The target is an archaeal peptidyl-tRNA hydrolase.

Target sequence: MSELKQVILVNMELGMSRGKIAAQVAHAAVEASLLSINRKEFSEWRKRGMKKIVLKCPDLKILLETHREAKREKLITYLVTDAGRTEIPSGSKTALAIGPDTPIKIDKVTKDFKFL

Starting minibinder sequence: GIEGMTEDQYVRELHMLDARAQSSDPRERREGYRRAREVFRAFARHLEENGAEPGYIAEQKRDFEMYIEALEAEDQ

Predicted structure:
């Protein structure tokens, strides 16, 4: 039985502080989970400890390409738009959540990124 | 009108674009793209009028165009 996971990519191009990254990752995780609420993968993931993996994404182009690829693979995904109240421009795309889902499906889209 | 476009209003309009881009109706999706471009023009004007650096505005335009073109590419 594969261990289900949610993966969150952080847009490193933005140069966000650690605290800002944490907030954006949390936002991404909540929204992707809400989109998943009625799926069997969400229920199973929640029962098994809600494993999350946070990865570095080098820039907006790769973030958007990964988002498109996740949609093509029929994965739940959420792209965070920042309100712009702090250190980065309003409307910045800061993080991308994918899943929760099986490693077989998620790794197709996320295997080439380094851990944060 | 889009007079008085603030950063908060721009972010709200980007969320509306995101929702409209998910519509099963292609007319709704295309209207979303059209509206978002209109909104971005107003936002860029707002930034200029409030003294934003040209490089900052150019960067915002680059990112906006990259995002909307990615959404439009999905409509093939």
């Amino acid at each position: 039985m594969s261990e289900l996971k949610q993966v969150i990519l952080v847009n490193m191009e933005l140069g966000m502080s650690r605290g800002k990254i944490a907030a954006q990752v949390a936002h991404a995780a909540v929204e992707a989970s809400l989109l998943s609420i009625n799926r069997k993968e969400f229920s199973e993931w929640r029962k098994r400890g809600m494993k999350k993996i946070v990865l570095k994404c080098p820039d907006l182009k790769i973030l958007l390409e990964t988002h498109r690829e996740a949609k093509r693979e029929k994965l739940i995904t959420y792209l965070v738009t920042d309100a712009g109240r702090t250190e980065i421009p309003s409307g910045s795309k800061t993080a991308l959540a994918i899943g929760p889902d099986t490693p077989i499906k998620i790794d197709k889209v996320t295997k080439d990124f380094k851990f944060l | 009108g889009i007079e008085g476009m603030t950063e908060d209003q721009y972010v709200r309009e980007l969320h509306m674009l995101d929702a409209r881009a998910q519509s099963s109706d292609p007319r709704e999706r295309r209207e979303g793209y059209r509206r978002a471009r209109e909104v971005f023009r107003a936002f860029a004007r707002h930034l200029e009028e409030n003294g934003a650096e040209p490089g900052y505005i150019a960067e915002q335009k680059r990112d906006f165009e990259m995002y909307i073109e990615a959404l439009e590419a999905e409509d093939q």

Every structure here is computed, and every effect on binding is a judgement from the predicted interface rather than a measurement.

Problem: The starting design is our first template. We mutate it from L to A at position 14 and Y to M at position 67. L14 rests on the target's T81 and G91, and Y67 on its L64, L79 and K93. Is the predicted association less stable?

Solution: Yes, far less, and the template stays. No reliable binding pose emerges. Shrinking side chains on both contacting helices probably removes too much packing, though we cannot divide the blame.

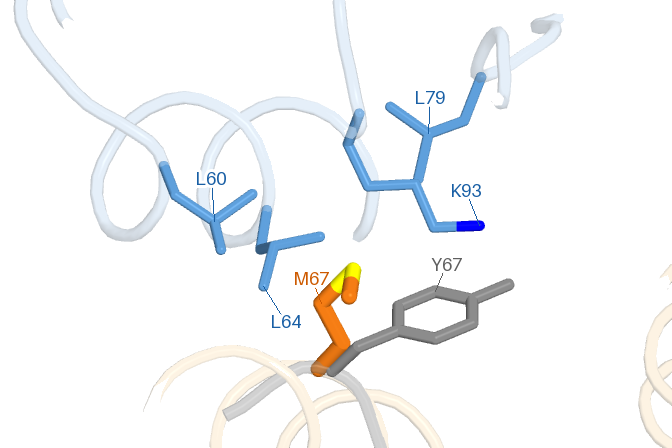
Y to M at position 67, overlaid on the template's pose near the target's L64, L79 and K93, with the old side chain gray, the new one orange and target residues blue. Here and below, any dashes link polar atoms that lie close in one sampled model; the text goes by what most predictions agree on, which may be fewer bonds.

Problem: Take V to G at position 11 and A to E at position 73. V11, in helix 1, packs against the target's A83 and S90, while A73, in helix 3, grazes its R68. Is the pair predicted to be favourable or unfavourable for binding?

Solution: Favourable, and it becomes the template. E73 forms a salt bridge with the target's R72. The binder shifts, losing a few contacts, including D8's salt bridge, but its E7, R12 and H15 gain hydrogen bonds to the target's S90, A83 and T81, respectively. Glycine makes little contact itself and may let helix 1 settle closer.

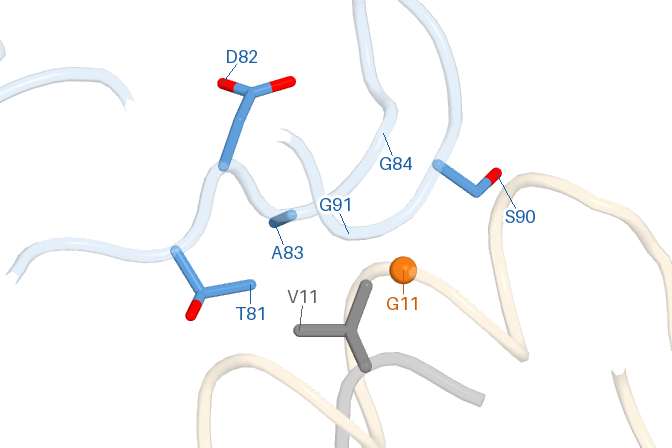
V to G at position 11, beside the target's D82, A83, G84 and S90.

Problem: In helix 3, we change A to V at position 70 and L to D at position 71. A70 brushes the target's H67 and R68, and L71 leans on that same H67. Would this be a stronger or weaker candidate for binding?

Solution: Weaker, the prediction says, so we keep the template. The variant has no dependable pose. Trading leucine for a short, charged side chain may spoil the packing, but neither mutation is tested alone.

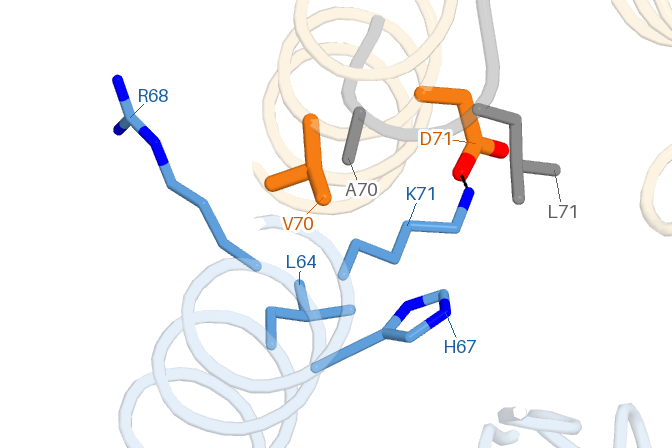
A to V at position 70 and L to D at position 71, near the target's H67 and R68.

Problem: Consider L to I at position 14 and H to P at position 15. L14 touches the target's T81; H15 hydrogen-bonds to that residue's backbone and lies against the target's A83. Do these mutations destabilize the modelled complex?

Solution: No, it becomes more stable, and both carry forward. I14 reaches the target's T81, D82, A83 and S90, and P15 retains the A83 contact. Broader packing may outweigh the hydrogen bonds lost from the binder's H15 and R12, despite proline's tendency to strain helices.

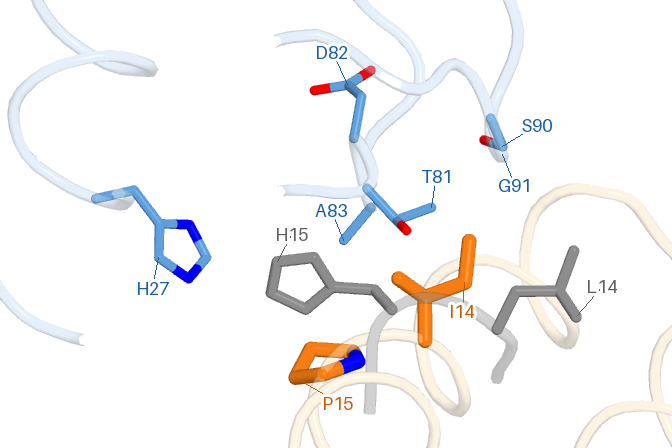
L to I at position 14 and H to P at position 15, by the target's T81, A83 and S90.

Problem: The mutations are I to W at position 14 and D to L at position 63. I14 spans the target's T81, D82, A83 and S90, and D63 meets its L60. State whether the computed effect is favourable or unfavourable.

Solution: Strongly unfavourable, and neither is kept. L63 extends to the target's K61 and L64, but W14 touches only its T81 and G91, and the binder's E7 and Y10 lose contacts with the target's S90. Tryptophan's bulk may push helix 1 off that loop.

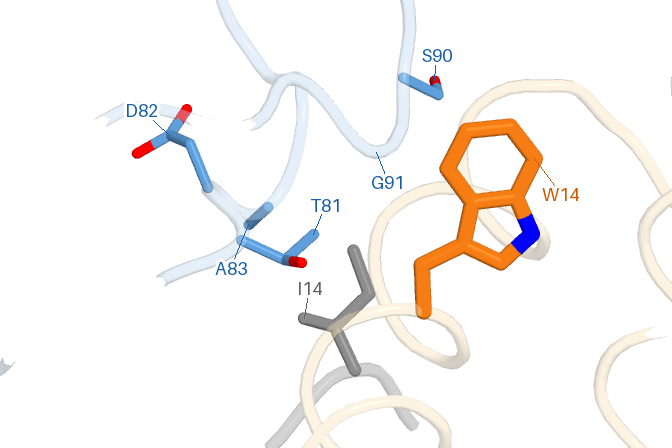
I to W at position 14, among the target's T81, A83, S90 and G91.

Problem: We make G to E at position 11 and Y to R at position 67. G11 skims the target's A83 and S90, while Y67 lies on its L79 and K93. Should we expect a stronger or weaker binder?

Solution: Much weaker, it seems, with no credible pose, so the template stands. Glutamate may crowd the close approach at position 11, and arginine would bring positive charge beside the target's K93.

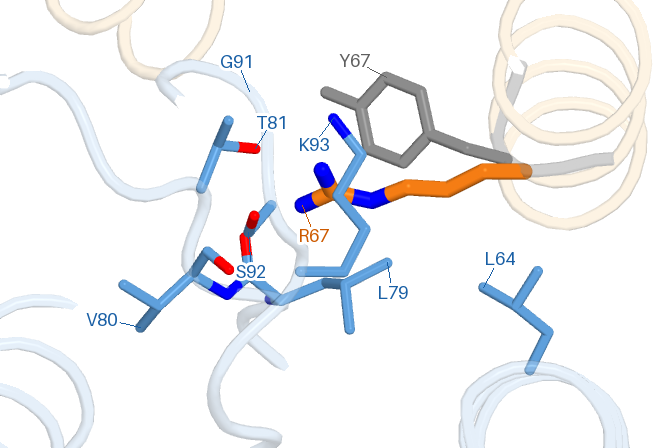
Y to R at position 67, overlaid on the template's pose near the target's L79 and K93.

Problem: Try E to T at position 7 and Y to F at position 56. E7 packs against the target's S90 and hydrogen-bonds to it, backbone included. Y56 hardly reaches the target's P89. Does the predicted association lose stability?

Solution: Yes, a great deal, and we discard the pair. The model cannot place this binder with confidence. Threonine may be too short to reproduce glutamate's bonds, although the lost tyrosine hydroxyl could also matter.

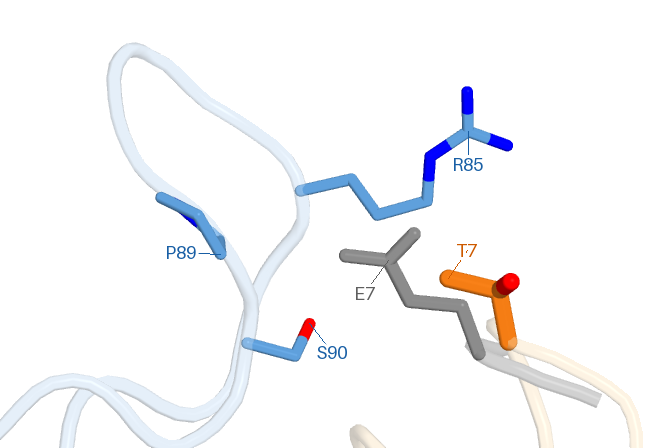
E to T at position 7, overlaid on the template's pose beside the target's P89 and S90.

Problem: Now take A to V at position 70 and E to A at position 74. A70 lightly touches the target's L64, H67 and R68, and E74 forms a salt bridge with its K71. Is the modelled change favourable or unfavourable?

Solution: Favourable, giving a new template. V70 packs against the target's H67 and R68, and the binder's Y67 gains the target's L64, apparently offsetting the lost salt bridge. Valine's success here suggests that aspartate at position 71 was the trouble earlier.

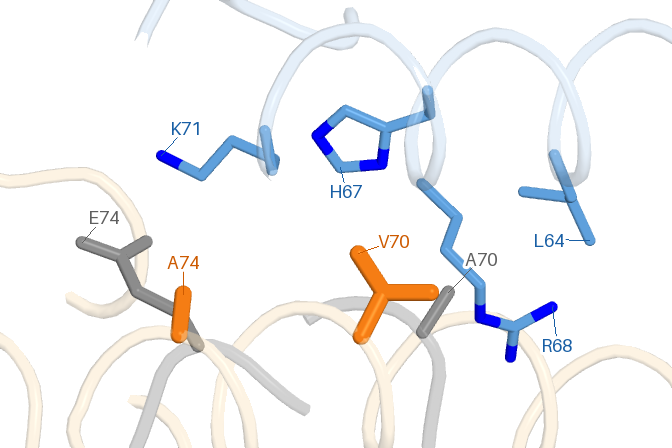
A to V at position 70 and E to A at position 74, facing the target's H67, R68 and K71.

Problem: We substitute G to S at position 11 and Q to K at position 22. G11 just meets the target's A83 and S90. Q22 lies along the target's Y78 and L79, hydrogen-bonding to the L79 backbone. Is the variant a stronger or weaker candidate?

Solution: Far weaker by prediction, and the template is unchanged. No convincing pose appears. Lysine cannot both donate and accept hydrogen bonds as an amide does, and even serine may crowd position 11 in this arrangement.

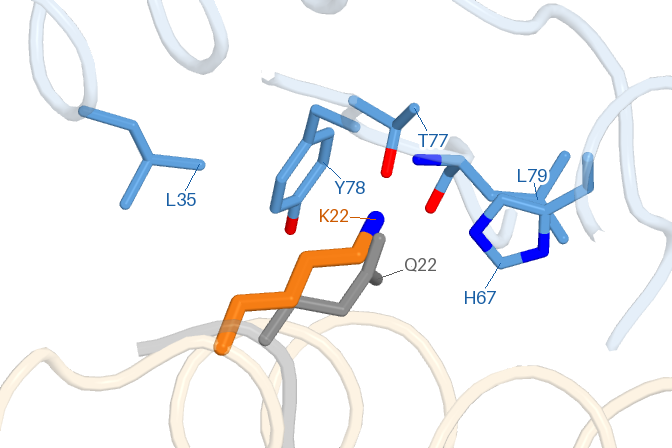
Q to K at position 22, overlaid on the template's pose by the target's Y78 and L79.

Problem: Consider Q to E at position 22 and L to G at position 71. Q22 holds the target's strand at Y78 and L79, and L71 contacts its H67. Is the computed complex less stable?

Solution: Yes, much less, with no trustworthy pose, so neither mutation stays. Glutamate has glutamine's shape but lacks its hydrogen-bond donor. Glycine removes leucine's packing and may loosen helix 3. Either could explain the result.

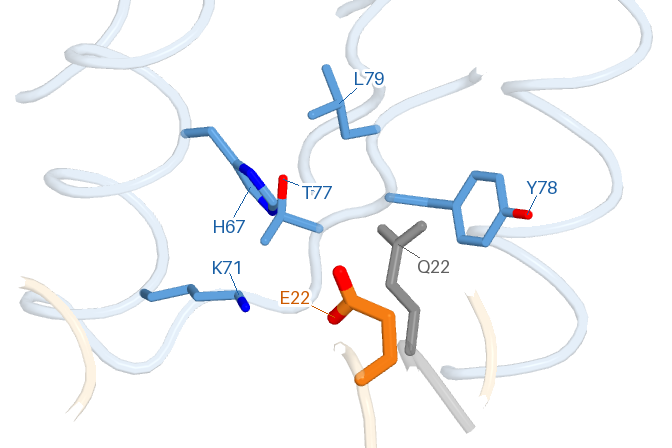
Q to E at position 22, near the target's T77, Y78 and L79.

Problem: The pair is A to R at position 19 and R to E at position 35. A19 grazes the target's Y78, while R35, in helix 2, makes no lasting target contact. Is the predicted effect favourable or unfavourable?

Solution: Favourable, and both join the template. R19 lies against the target's Y78 and forms a salt bridge with its E31, a good match for a long side chain with a positive tip. The binder's E73 also regains its bridge to the target's R72. E35 stays off the interface, though an indirect contribution remains possible.

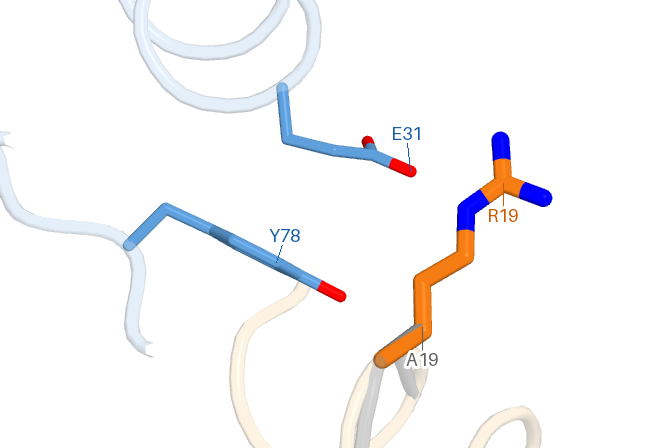
A to R at position 19, with the target's E31 and Y78.

Problem: We combine Y to W at position 10, M to L at position 66 and V to A at position 70. Y10 rests on the target's S90, M66 on its L64 and E65, and V70 on its H67 and R68. Is predicted binding stronger or weaker?

Solution: Much weaker, so the template holds. L66 adds the target's R68, but A70 loses its H67. W10 scarcely reaches the target's S90, and the binder's E7 loses its hydrogen bonds there. New contacts along helix 3 apparently cannot compensate for releasing that loop.

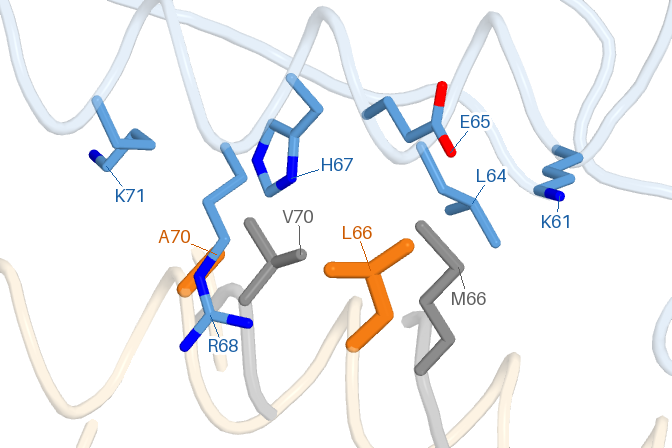
M to L at position 66 and V to A at position 70, along the target's L64, E65, H67 and R68.

Problem: Take P to I at position 15 and E to M at position 73. P15 sits on the target's A83, and E73 forms salt bridges with its R68 and R72. Does the modelled association become less stable?

Solution: Yes, and we set the pair aside. I15 spreads over the target's T81, D82 and A83, and M73 packs against its R68 and K71. Neutral methionine forfeits both salt bridges, however, which probably matters on so positive a surface. The binder's Y10, R19 and A74 also lose packing.

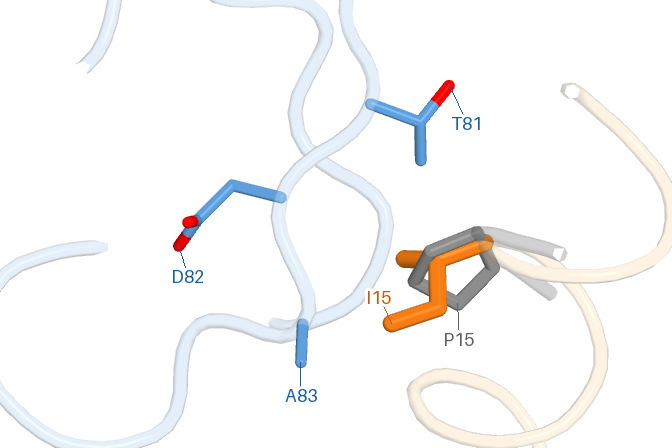
P to I at position 15, against the target's T81, D82 and A83.

Problem: We change E to Q at position 69 and V to H at position 70. E69 only brushes the target's R68, while V70 fits against its H67 and R68. State whether this is expected to be favourable or unfavourable.

Solution: Unfavourable, and the template remains. H70 hydrogen-bonds to both of those target residues, yet Q69 has no steady contact and the binder's E73 loses its bridge to the target's R72. Removing negative charge near the arginines may cost more than the new bonds return.

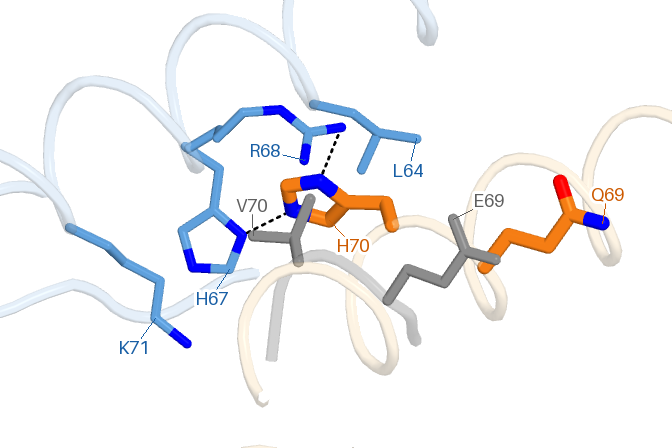
V to H at position 70 and E to Q at position 69, near the target's L64, H67 and R68.

Problem: Try D to I at position 18 and R to L at position 19. D18 hydrogen-bonds to the target's T81 and pairs with its K93; R19 pairs with its E31 and touches its Y78. Would this variant be a stronger or weaker candidate?

Solution: Far weaker in the model, which finds no secure pose, and we reject it. Hydrocarbon side chains can replace neither salt bridge, and would probably leave the target's charges poorly satisfied.

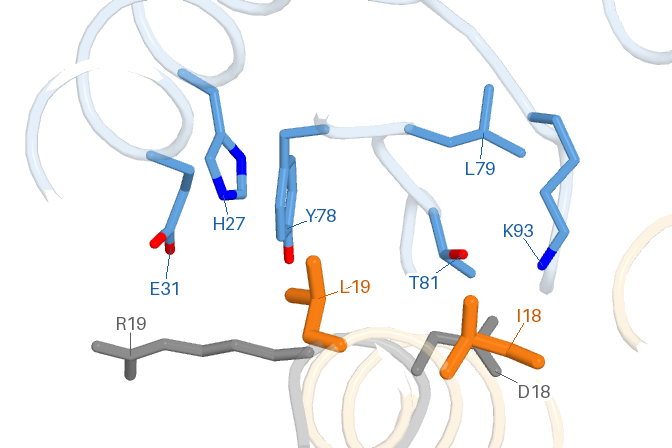
D to I at position 18 and R to L at position 19, overlaid on the template's pose near the target's E31, Y78, T81 and K93.

Problem: This round makes I to L at position 14 and D to Q at position 18. I14 now only skims the target's T81 and G91, while D18 bonds to its T81 and K93. Is the predicted association destabilized?

Solution: Yes, greatly, with no reliable pose, so the template stays. Earlier templates tolerated leucine at position 14, which points toward position 18. Glutamine can hydrogen-bond, but it is longer than aspartate and has no charge to offer the target's K93.

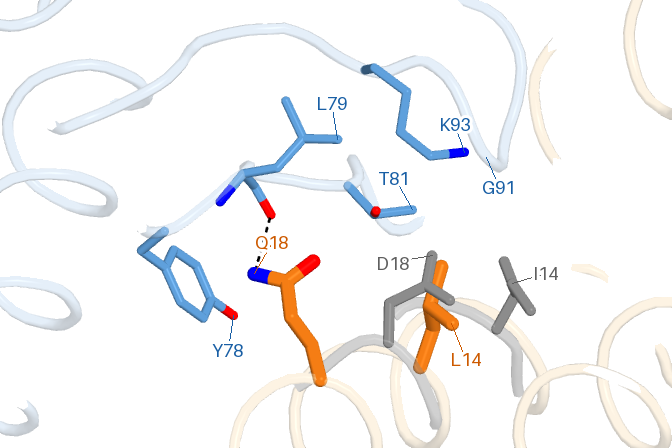
D to Q at position 18 and I to L at position 14, beside the target's T81, G91 and K93.

Problem: We introduce A to V at position 44, Q to R at position 60 and A to E at position 74. A44 and Q60 have no consistent target contacts, and A74 touches the target's K71. Is the computed effect favourable or unfavourable?

Solution: Favourable, and all three enter the template. R60 hydrogen-bonds to the target's S90 backbone, E74 restores the salt bridge to its K71, and V44 remains off the interface. The binder's D8 regains the target's R85, although its E73 loses the target's R72. The added polar links plausibly help, but none is isolated.

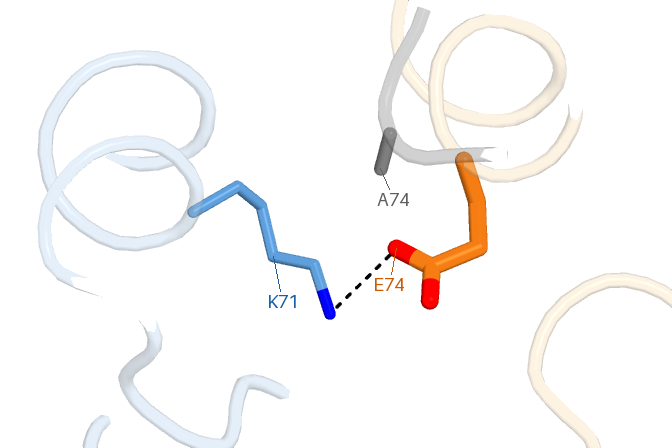
A to E at position 74, opposite the target's K71.

Problem: Consider E to D at position 7 and E to Q at position 74. E7 packs and hydrogen-bonds at the target's S90, and E74 pairs with its K71. Do we expect stronger or weaker binding?

Solution: Weaker, it seems, so both glutamates stay. D7 still hydrogen-bonds to the target's S90, but loses the packing and the bond to that residue's backbone. Q74 offers the target's K71 a hydrogen bond in place of a salt bridge. Shorter reach and lost charge may both contribute.

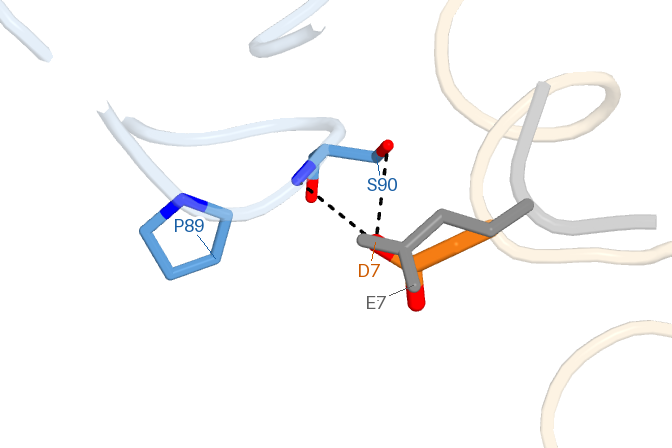
E to D at position 7, next to the target's P89 and S90.

Problem: Take R to F at position 19 and M to L at position 66. R19 now packs against the target's E31 and Y78 without a salt bridge, and M66 covers its L60, K61 and L64. Is the modelled complex less stable?

Solution: Yes, far less, and neither is adopted. F19 retains both neighbours but puts a nonpolar ring beside the target's acidic E31. L66 touches only the target's L64, suggesting that branched leucine follows this surface less well than flexible methionine.

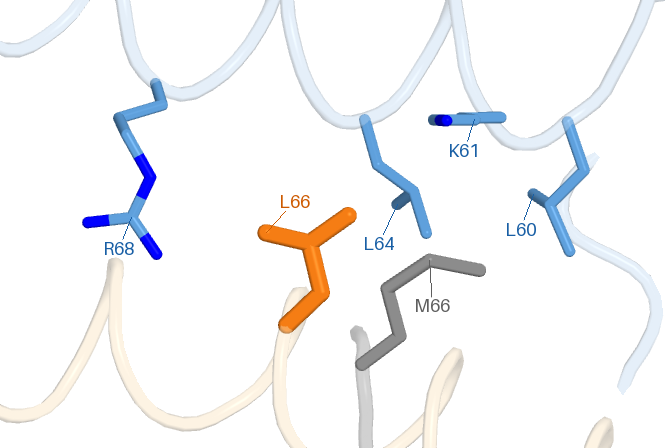
M to L at position 66, near the target's L60, K61 and L64.

The best design overall is the template that gained V44, R60 and E74. It has a confidently modelled interface and is predicted to bind far better than the starting design.

Final sequence: GIEGMTEDQYGREIPMLDRRAQSSDPRERREGYREAREVFRAFVRHLEENGAEPGYIAERKRDFEMYIEVLEEEDQ

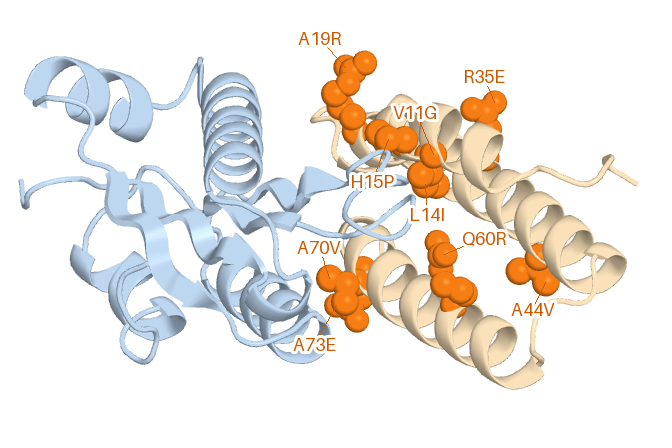
The final complex, with the target pale blue, the binder pale orange and side chains that differ from the start as orange spheres.

What does this target want? Because mutations always came in groups, each preference is an inference. On binder helix 1, the predictions favour long, acidic E7 and aromatic Y10 at the target's S90, and acidic D8 at its R85. They favour tiny G11 and compact I14 and P15 along the target's T81 to A83. Further on, the binder's D18 supplies negative charge for the target's K93, its Q22 an amide for the target's L79 backbone, and its R19 a long, basic side chain for the target's E31 and Y78.

On helix 3, the predictions favour R60 as a donor to the target's S90 backbone, flexible M66 and aromatic Y67 around its L64, and nonpolar V70 and L71 near its H67. Acidic E73 and E74 suit the target's R68 and K71, though position 74 also tolerates alanine.

The predictions argue against enlarging binder position 11, placing tryptophan at 10 or 14, shortening 7, charging 22, replacing leucine at 71 with aspartate or glycine, or removing the charges at 18, 19 and 73. Above all, they discourage gaining contacts elsewhere at the expense of the hold on the target's S90 loop.